The target was the phosphocarrier protein HPr.

Target sequence: MSTRTTTIAAASGLHARPAAMFVQAASKSGLAVTIGRPGETPVDARSILSVMGLGAKFGETVELSAEGDNADEVLDTLVANLQTDPEA

Starting nanobody, numbered sequentially along its chain: EVQLVESGGGLVQPGGSLRLSCAASGFTSGNSLMSWVRQAPGKGLEWVATIWDGDGSTDYVDSVKGRFTISRDNAKKSLYLQMNSLRAEDTAVYYCAKIIVGRPAREYRGQGTLVTVSS

In silico complex, binder last:
């Protein structure tokens, strides 16, 4: 199991378009990726409704986890996604 | 109790239009948003459009921008999706969703309405 911690760069938070782009990237990875606030129960990063429901705001810290041979590479890609504001 | 009921789906030719409706009841005020999501045959749920309950701002997936318009009528507690210039790739079951942000969040989705775009 690999993990990463990052902050949400999208000014509007992880809703709508930023969430959709993140979920698409997580789904393309082929891995069971989770996202959540540190210390809280995470949600399926491949579920658009769950990710939008997380409601992570600009500047909030989230934790990503995945298992698999390429989990570190997948998580690095998803971290980069979250560190980019697609609406800027 | 919370209910979301979609209607307005059907069979339409490419280039045609449909208007989807979603009747929402049982919701309380809060930090929330309403969305349309869709599921094409054999695919996962795809986000289509969102409207925020607070300021009424909207956002759309790029593939529908300029063709679809999300709107609401607060007096009727209804959400709408006006779909113009429909394409075959828009074929899906369309779901109305209400998301109440929190710890824990609450997510509600109706049973869906089928839109088929075919010649």
């Amino acid at each position: 199991m690999s993990t990463r911690t990052t902050t949400i760069a999208a000014a509007s938070g992880l809703h709508a378009r930023p969430a959709a782009m993140f979920v698409q990237a997580a789904s393309k990875s082929g891995l069971a990726v989770t996202i959540g606030r540190p210390g809280e129960t995470p949600v399926d990063a491949r579920s658009i409704l769950s990710v939008m429901g997380l409601g992570a705001k600009f500047g909030e810290t989230v934790e990503l986890s995945a298992e698999g041979d390429n989990a570190d590479e997948v998580l690095d890609t998803l971290v980069a996604n979250l560190q980019t504001d697609p609406e800027a | 109790e919370v209910q979301l009921v979609e209607s307005g789906g059907g069979l339409v030719q490419p280039g045609g239009s449909l208007r989807l409706s979603c009747a929402a009841s049982g919701f309380t005020s809060g930090n929330s948003l309403m969305s349309w999501v869709r599921q094409a045959p054999g695919k996962g749920l795809e986000w289509v459009a969102t409207i925020w309950d607070g300021d009424g701002s909207t956002d759309y997936v790029d593939s529908v921008k300029g063709r679809f318009t999300i709107s609401r009528d607060n007096a009727k507690k209804s959400l709408y999706l006006q779909m113009n210039s429909l394409r075959a790739e828009d074929t899906a079951v369309y779901y109305c969703a209400k998301i109440i942000v929190g710890r824990p969040a609450r997510e509600y989705r109706g049973q869906g309405t089928l839109v088929t775009v075919s010649s």

Every structure and outcome here came from computation, so the verdicts reflect predicted interfaces and not measured affinities.

## Variant 1: I99V

The first swap, I99V, shortened an isoleucine in the nanobody's CDR3 loop that rested on the target's Met52. It was predicted to be neutral, and the starting sequence remained the working design. Valine still reached Met52, suggesting that the extra carbon was dispensable. Nearby, the binder's Leu33 lost that methionine, while its Ala97 gained contact with the target's Leu49.

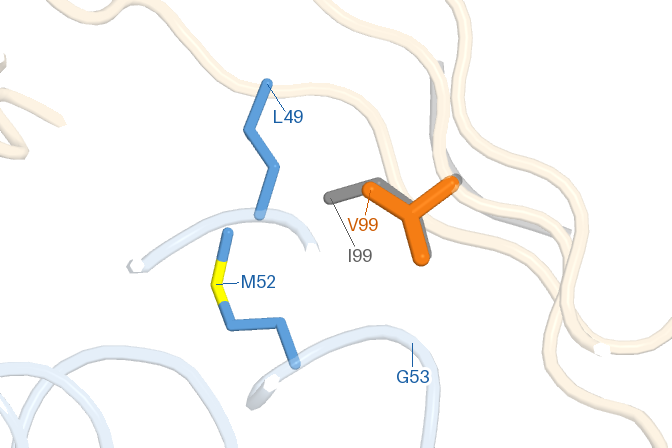
I99V beside target Leu49, Met52 and Gly53, with the old side chain in gray, the new one in orange and target residues in blue. In every panel, a dashed line is a polar contact in that particular model; only those that persist from model to model count as bonds in the text.

## Variant 2: three charged positions

D59G+R103N+E107Q removed three charges. In CDR2, Asp59 had formed a salt bridge with target Arg17. In CDR3, Arg103 had bridged target Glu40 and Glu60 while lying against Arg37, and Glu107 had touched target Leu49.

Predicted binding was reduced, and the complex could not be modelled reliably. Losing salt bridges was a plausible cause, though no single swap could be blamed.

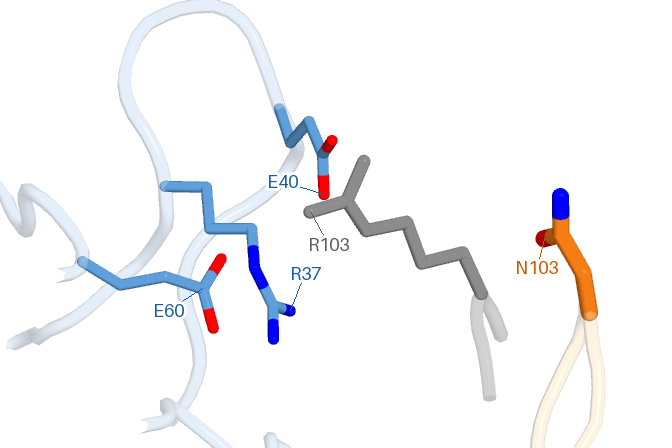
R103N, overlaid on the working design's pose, with target Arg37, Glu40 and Glu60.

## Variant 3: two serines and a lysine

D59S+G102S+R103K changed the same two salt-bridging residues, along with Gly102, a CDR3 residue that grazed target Gly53. The combination was predicted to be harmful. No dependable pose emerged, but serine could not replace aspartate's charge, and lysine may have been a poor substitute for arginine.

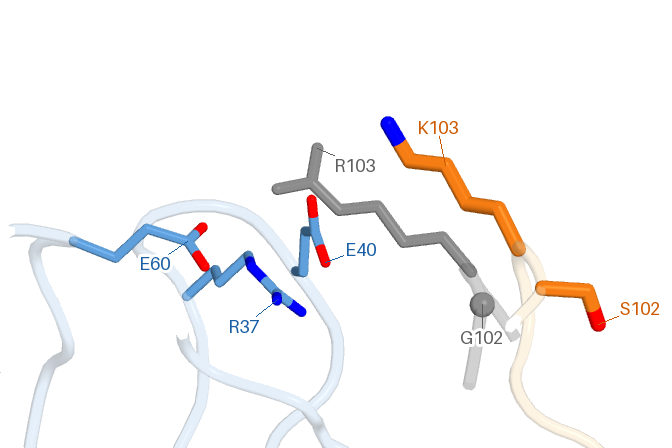
R103K and G102S, superimposed on the earlier pose, with target Arg37, Glu40 and Glu60.

## Variant 4: G102Y

G102Y alone put an aromatic ring where the binder's glycine had only brushed target Gly53. This was predicted to be severely damaging. The binder's placement became uncertain, and the contacts offered no explanation. Glycine permits backbone angles that other residues resist, so the loop may have needed it to turn.

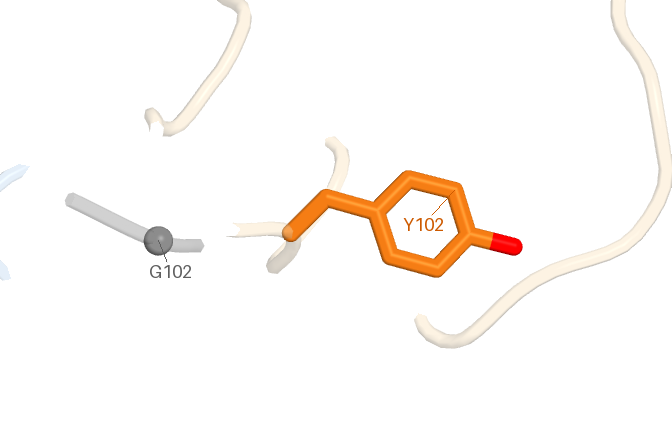
G102Y laid onto the earlier pose, with no target residue near enough to draw.

## Variant 5: positions 99 and 107

I99V+E107F altered the CDR3 residues lying on target Met52 and Leu49, respectively. The pair was expected to hurt, and it gave no trustworthy pose. Since I99V alone had been neutral, suspicion fell on phenylalanine, which this version of the loop perhaps could not accommodate.

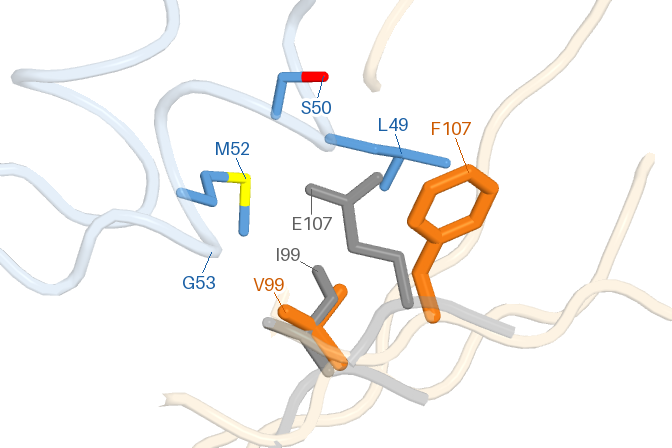
I99V and E107F with target Leu49, Ser50, Met52 and Gly53.

## Variant 6: three aromatic rings

T50Y+A97W+R103Y replaced CDR2's Thr50, which sat on target Ala16, CDR3's Ala97, which skimmed target Leu49, and the salt-bridging Arg103. Predicted binding was greatly reduced. The new contacts could not be established, but large rings at two small positions may have crowded the interface just as the arginine's charge disappeared.

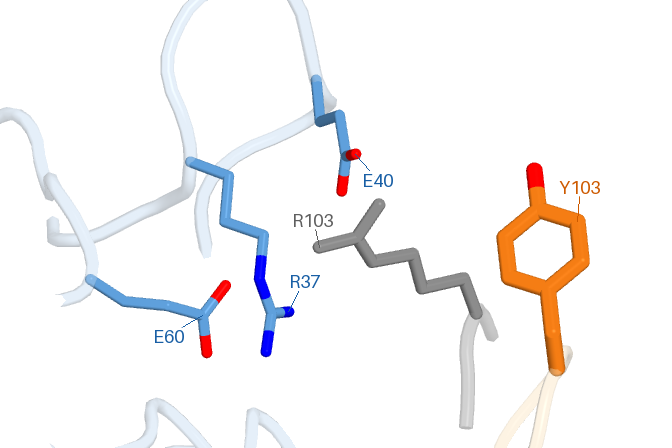
R103Y, placed on the earlier pose, with target Arg37, Glu40 and Glu60.

## Variant 7: A97V

A97V modestly enlarged the binder's alanine at the edge of target Leu49. The swap was predicted to be harmless but brought no advantage, so it was not kept. Valine made fuller contact with Leu49, while the binder's Leu33 slipped off target Met52, and the two effects may have cancelled.

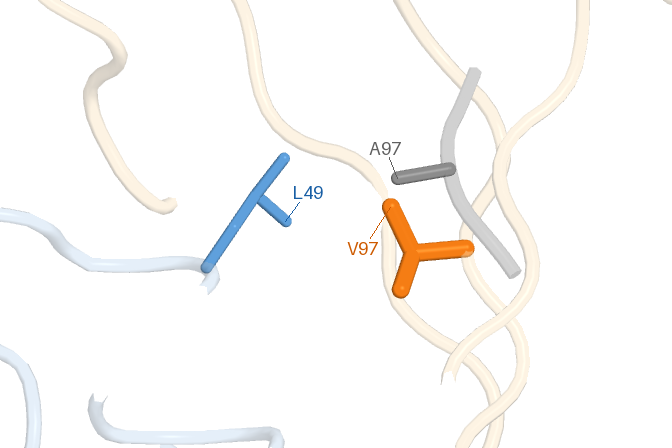
A97V next to target Leu49.

## Variant 8: positions 102 and 105

G102H+A105V enlarged two CDR3 residues near target Gly53, which Gly102 had touched lightly and Ala105 more fully. Together they were predicted to be strongly deleterious, leaving no reliable model of the complex. As in variant 4, this stretch of loop seemed to tolerate added bulk poorly.

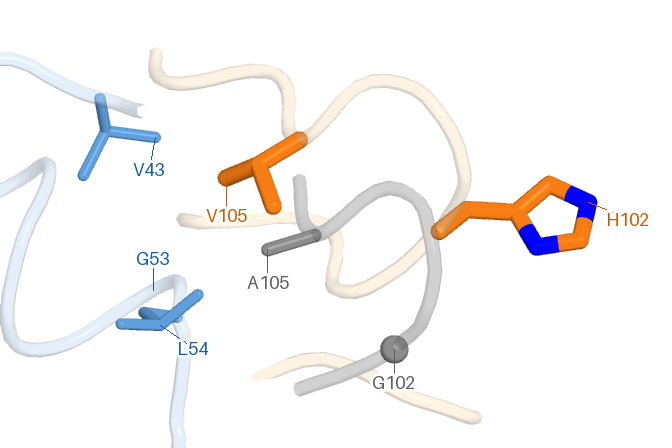
A105V and G102H with target Val43, Gly53 and Leu54.

## Variant 9: R103K

R103K kept the binder's positive charge opposite target Glu40 and Glu60 but changed the group carrying it. Predicted binding was reduced, and the pose was uncertain. Charge alone was apparently insufficient. Arginine's flat guanidinium group can share hydrogen bonds between acids and stack against another arginine, such as target Arg37, in ways lysine cannot match.

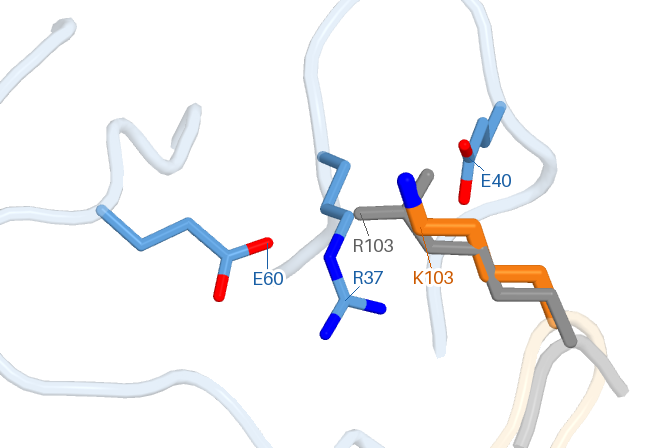
R103K among target Arg37, Glu40 and Glu60.

## Variant 10: CDR1 and CDR2

S35Y+W52M+D59E changed CDR1's Ser35, marginally in contact with target Met52, CDR2's Trp52, which leaned on target His15, and Asp59, a partner of target Arg17. This variant was expected to hurt badly. Without a credible pose, crowding by tyrosine, loss of the tryptophan ring and a misplaced longer acid all remained possible causes.

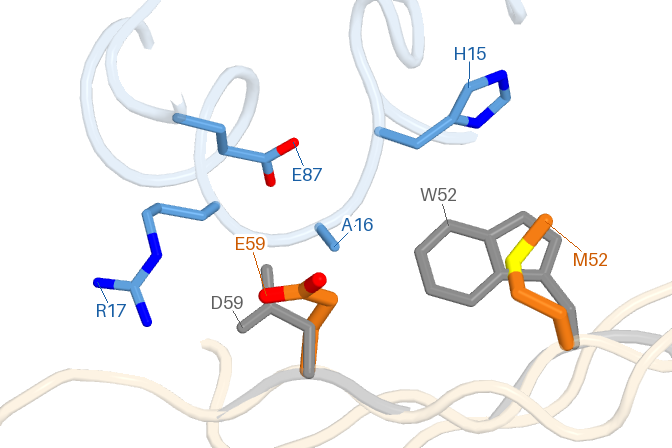
D59E and W52M, overlaid on the earlier pose, with target His15, Ala16, Arg17 and Glu87.

## Variant 11: R103D

R103D reversed the charge of the binder residue bridging target Glu40 and Glu60. It was predicted to be very harmful, more so than lysine. The complex could not be placed with confidence, but a short acid would probably forfeit both bridges and repel the glutamates.

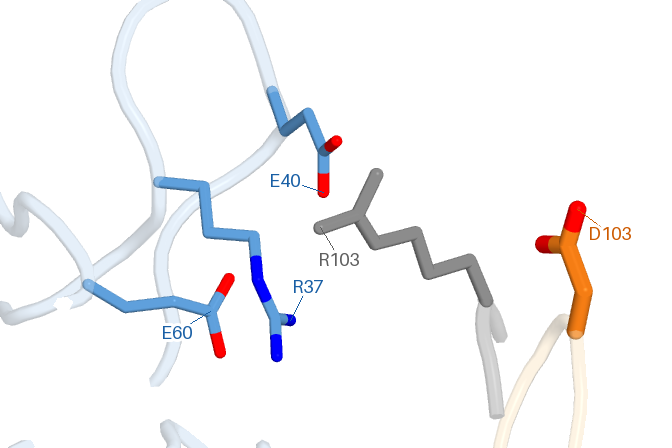
R103D, superimposed on the earlier pose, with target Arg37, Glu40 and Glu60.

## Variant 12: positions 99, 105 and 107

I99V+A105G+E107F changed the CDR3 residues resting on target Met52, Gly53 and Leu49, respectively. The trio was predicted to be beneficial and became the working design.

Val99 kept Met52, Gly105 only grazed Gly53, and Phe107 covered both Leu49 and Ser50. The binder's framework Leu45 gained target Ile48, although Arg103 lost its bridge to target Glu60. Only A105G separated this sequence from variant 5, so glycine made the difference in this setting. Removing the methyl group may have let the loop adjust around the phenylalanine.

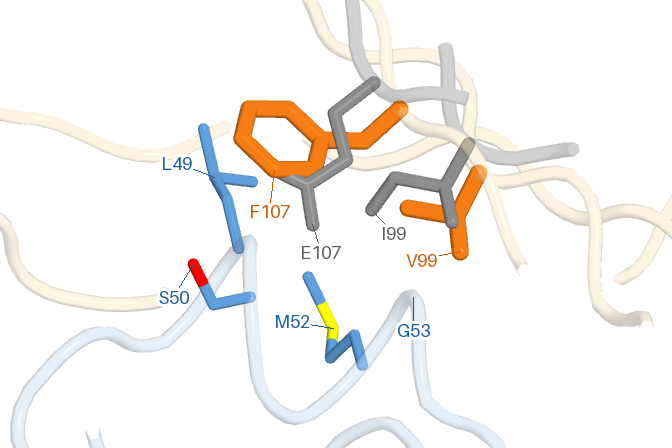
E107F and I99V against target Leu49, Ser50, Met52 and Gly53.

## Variant 13: positions 103, 105 and 106

R103K+G105V+R106F stayed within CDR3. Arg103 had contacted target Arg37 and Glu40, Gly105 had skimmed target Gly53, and Arg106 had no consistent partner. The set was predicted to be highly damaging and yielded no dependable pose. Lysine had already been unfavorable alone, and valine may have undone the freedom that glycine provided.

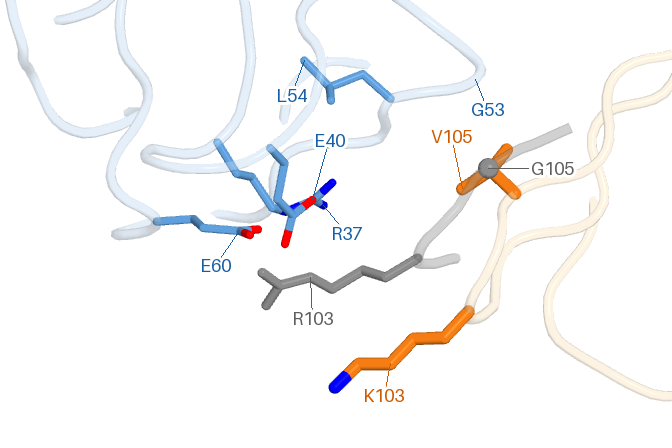
R103K and G105V, laid onto the earlier pose, with target Arg37, Glu40, Gly53, Leu54 and Glu60.

## Variant 14: L33N

L33N put a polar amide in CDR1, where leucine by then made only glancing contact with target His15. Predicted binding was improved, and the swap was carried forward.

Asn33 formed a hydrogen bond to His15, probably suiting the polar ring better than leucine had. Elsewhere, the binder's Arg103 regained target Glu60, and its framework Arg109 left target Leu49.

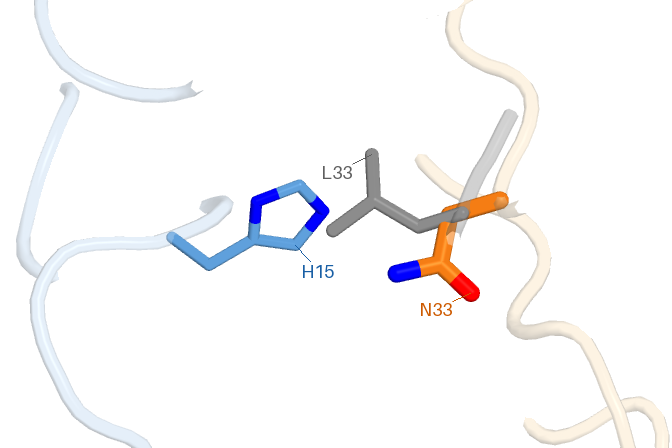
L33N beside target His15.

## Variant 15: positions 101 and 107

V101I+F107E enlarged the CDR3 valine lying on target Gly55 and restored glutamate where phenylalanine met target Leu49. Predicted binding was sharply reduced.

Ile101 merely brushed target Gly53, while Glu107 still reached Leu49. The binder also lost salt bridges from Asp59 to target Arg17 and from Arg103 to target Glu60. Such scattered losses suggested that the whole nanobody had shifted, though either swap could have been responsible.

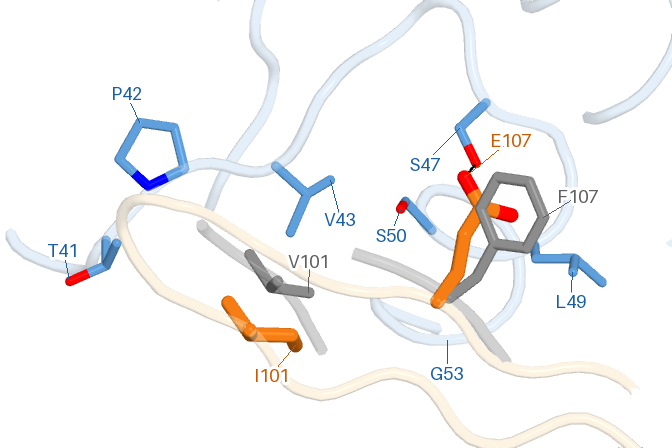
V101I and F107E, with the old binder overlaid on the new pose, near target Thr41, Pro42, Val43, Ser47, Leu49, Ser50 and Gly53.

## Variant 16: positions 59, 103 and 105

D59T+R103K+G105R replaced the binder's aspartate at target Arg17, its arginine at target Glu40 and Glu60, and its glycine near target Gly53. These swaps were expected to hurt greatly.

Thr59 scarcely reached target Ala16, Lys103 had no stable partner, and Arg105 sat near the like-charged target Arg37. The binder's Val101 also left target Gly55. Lost salt bridges and added repulsion likely outweighed new contacts from the binder's Val37 and Arg109 to target Leu49.

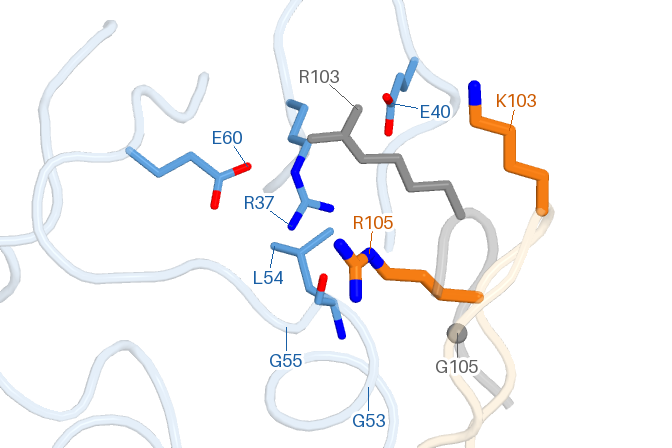
G105R and R103K with target Arg37, Glu40, Gly53, Leu54, Gly55 and Glu60.

## Variant 17: two acids and a leucine

N33D+R103E+F107L changed the binder's hydrogen-bonding partner for target His15, its bridge to the two target glutamates, and its ring on target Leu49. The result was predicted to be deleterious.

Asp33 touched His15 without the hydrogen bond, and Glu103 made no lasting contact. Leu107 spread across target Leu49, Met52 and Gly53, while the binder's Val101 moved from target Gly55 to Lys57. Broader packing apparently did not repay the lost polar interactions.

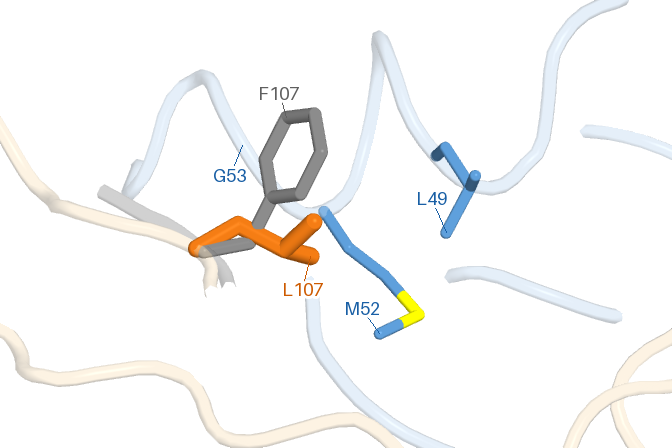
F107L, with the old binder superimposed on the new pose, beside target Leu49, Met52 and Gly53.

## Variant 18: positions 105 and 107

G105H+F107Y added a ring to the binder position bordering target Gly53 and a hydroxyl to the ring on target Leu49. This pair was predicted to be harmful.

Tyr107 kept Leu49, and His105 reached target Leu54. However, the binder's Val101 came off target Gly55, and its Arg103 moved away from target Arg37. Added bulk may have displaced the neighboring part of CDR3.

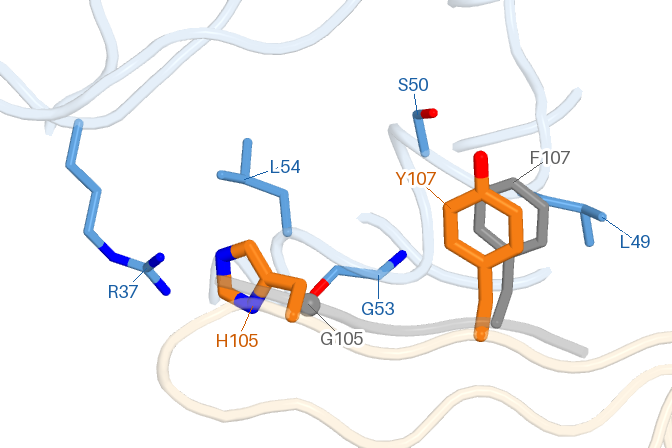
F107Y and G105H with target Arg37, Leu49, Ser50, Gly53 and Leu54.

## Variant 19: positions 35 and 101

S35D+V101A introduced an acid at the CDR1 serine on the fringe of target Met52 and trimmed the CDR3 valine on target Gly55. The pair was predicted to be advantageous, and both swaps were kept.

Asp35 formed a hydrogen bond to target His15, while Ala101 lightly skirted target Met52 through Gly55. The binder's Asp59 also came near the like-charged target Glu87. The new hydrogen bond, a closer-fitting loop or both could explain the gain, since neither swap was tested alone.

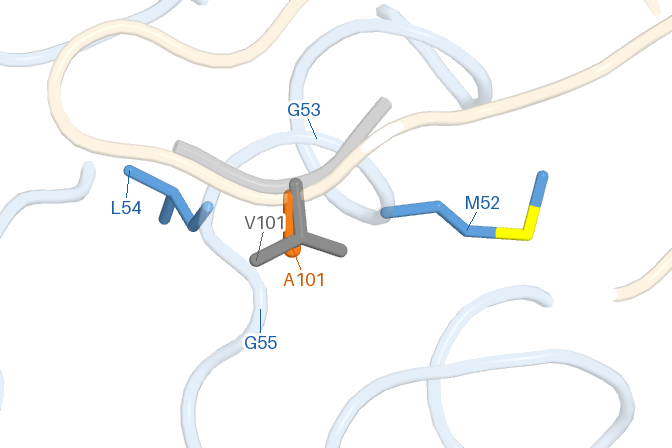
V101A along target Met52, Gly53, Leu54 and Gly55.

## What the predictions favored

Variant 19 was the best design overall. It carried L33N+S35D+I99V+V101A+A105G+E107F, and its predicted binding was greatly improved over the start, with a confidently modelled interface.

Final sequence: EVQLVESGGGLVQPGGSLRLSCAASGFTSGNSNMDWVRQAPGKGLEWVATIWDGDGSTDYVDSVKGRFTISRDNAKKSLYLQMNSLRAEDTAVYYCAKVIAGRPGRFYRGQGTLVTVSS

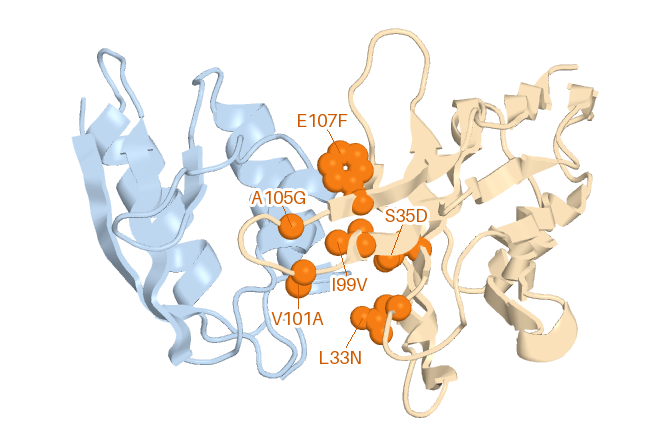
The final complex, with HPr in pale blue, the nanobody in pale orange and side chains that differ from the start as orange spheres.

The predictions favored a hydrophobic surface against HPr's helices. Framework Trp47 covered target Ala16, Arg17, Ala20 and Ile48, and framework Leu45 met target Ile48 and Leu49, though neither was ever swapped. The binder's Thr50 and Trp52 rested on target Ala16. Either valine or isoleucine at position 99 suited target Met52, while Phe107 on target Leu49 appeared in improved designs only alongside Gly105.

Around that surface, they favored specific polar partners. Target Arg17 was held by the binder's Asp59, Asp62 and Tyr60 backbone. Target His15 suited a hydrogen-bonding side chain from CDR1, first Asn33 and, in the final model, Asp35. Target Glu40 and Glu60 called for arginine at binder position 103, where even lysine fell short.

Finally, they favored small residues at CDR3 positions 101, 102 and 105, where the loop ran close to HPr and Gly102 formed a backbone-to-backbone hydrogen bond with target Gly53. The changes to avoid, by these predictions, were adding bulk to that stretch, replacing Arg103 and, less certainly because it was never changed alone, giving up Asp59.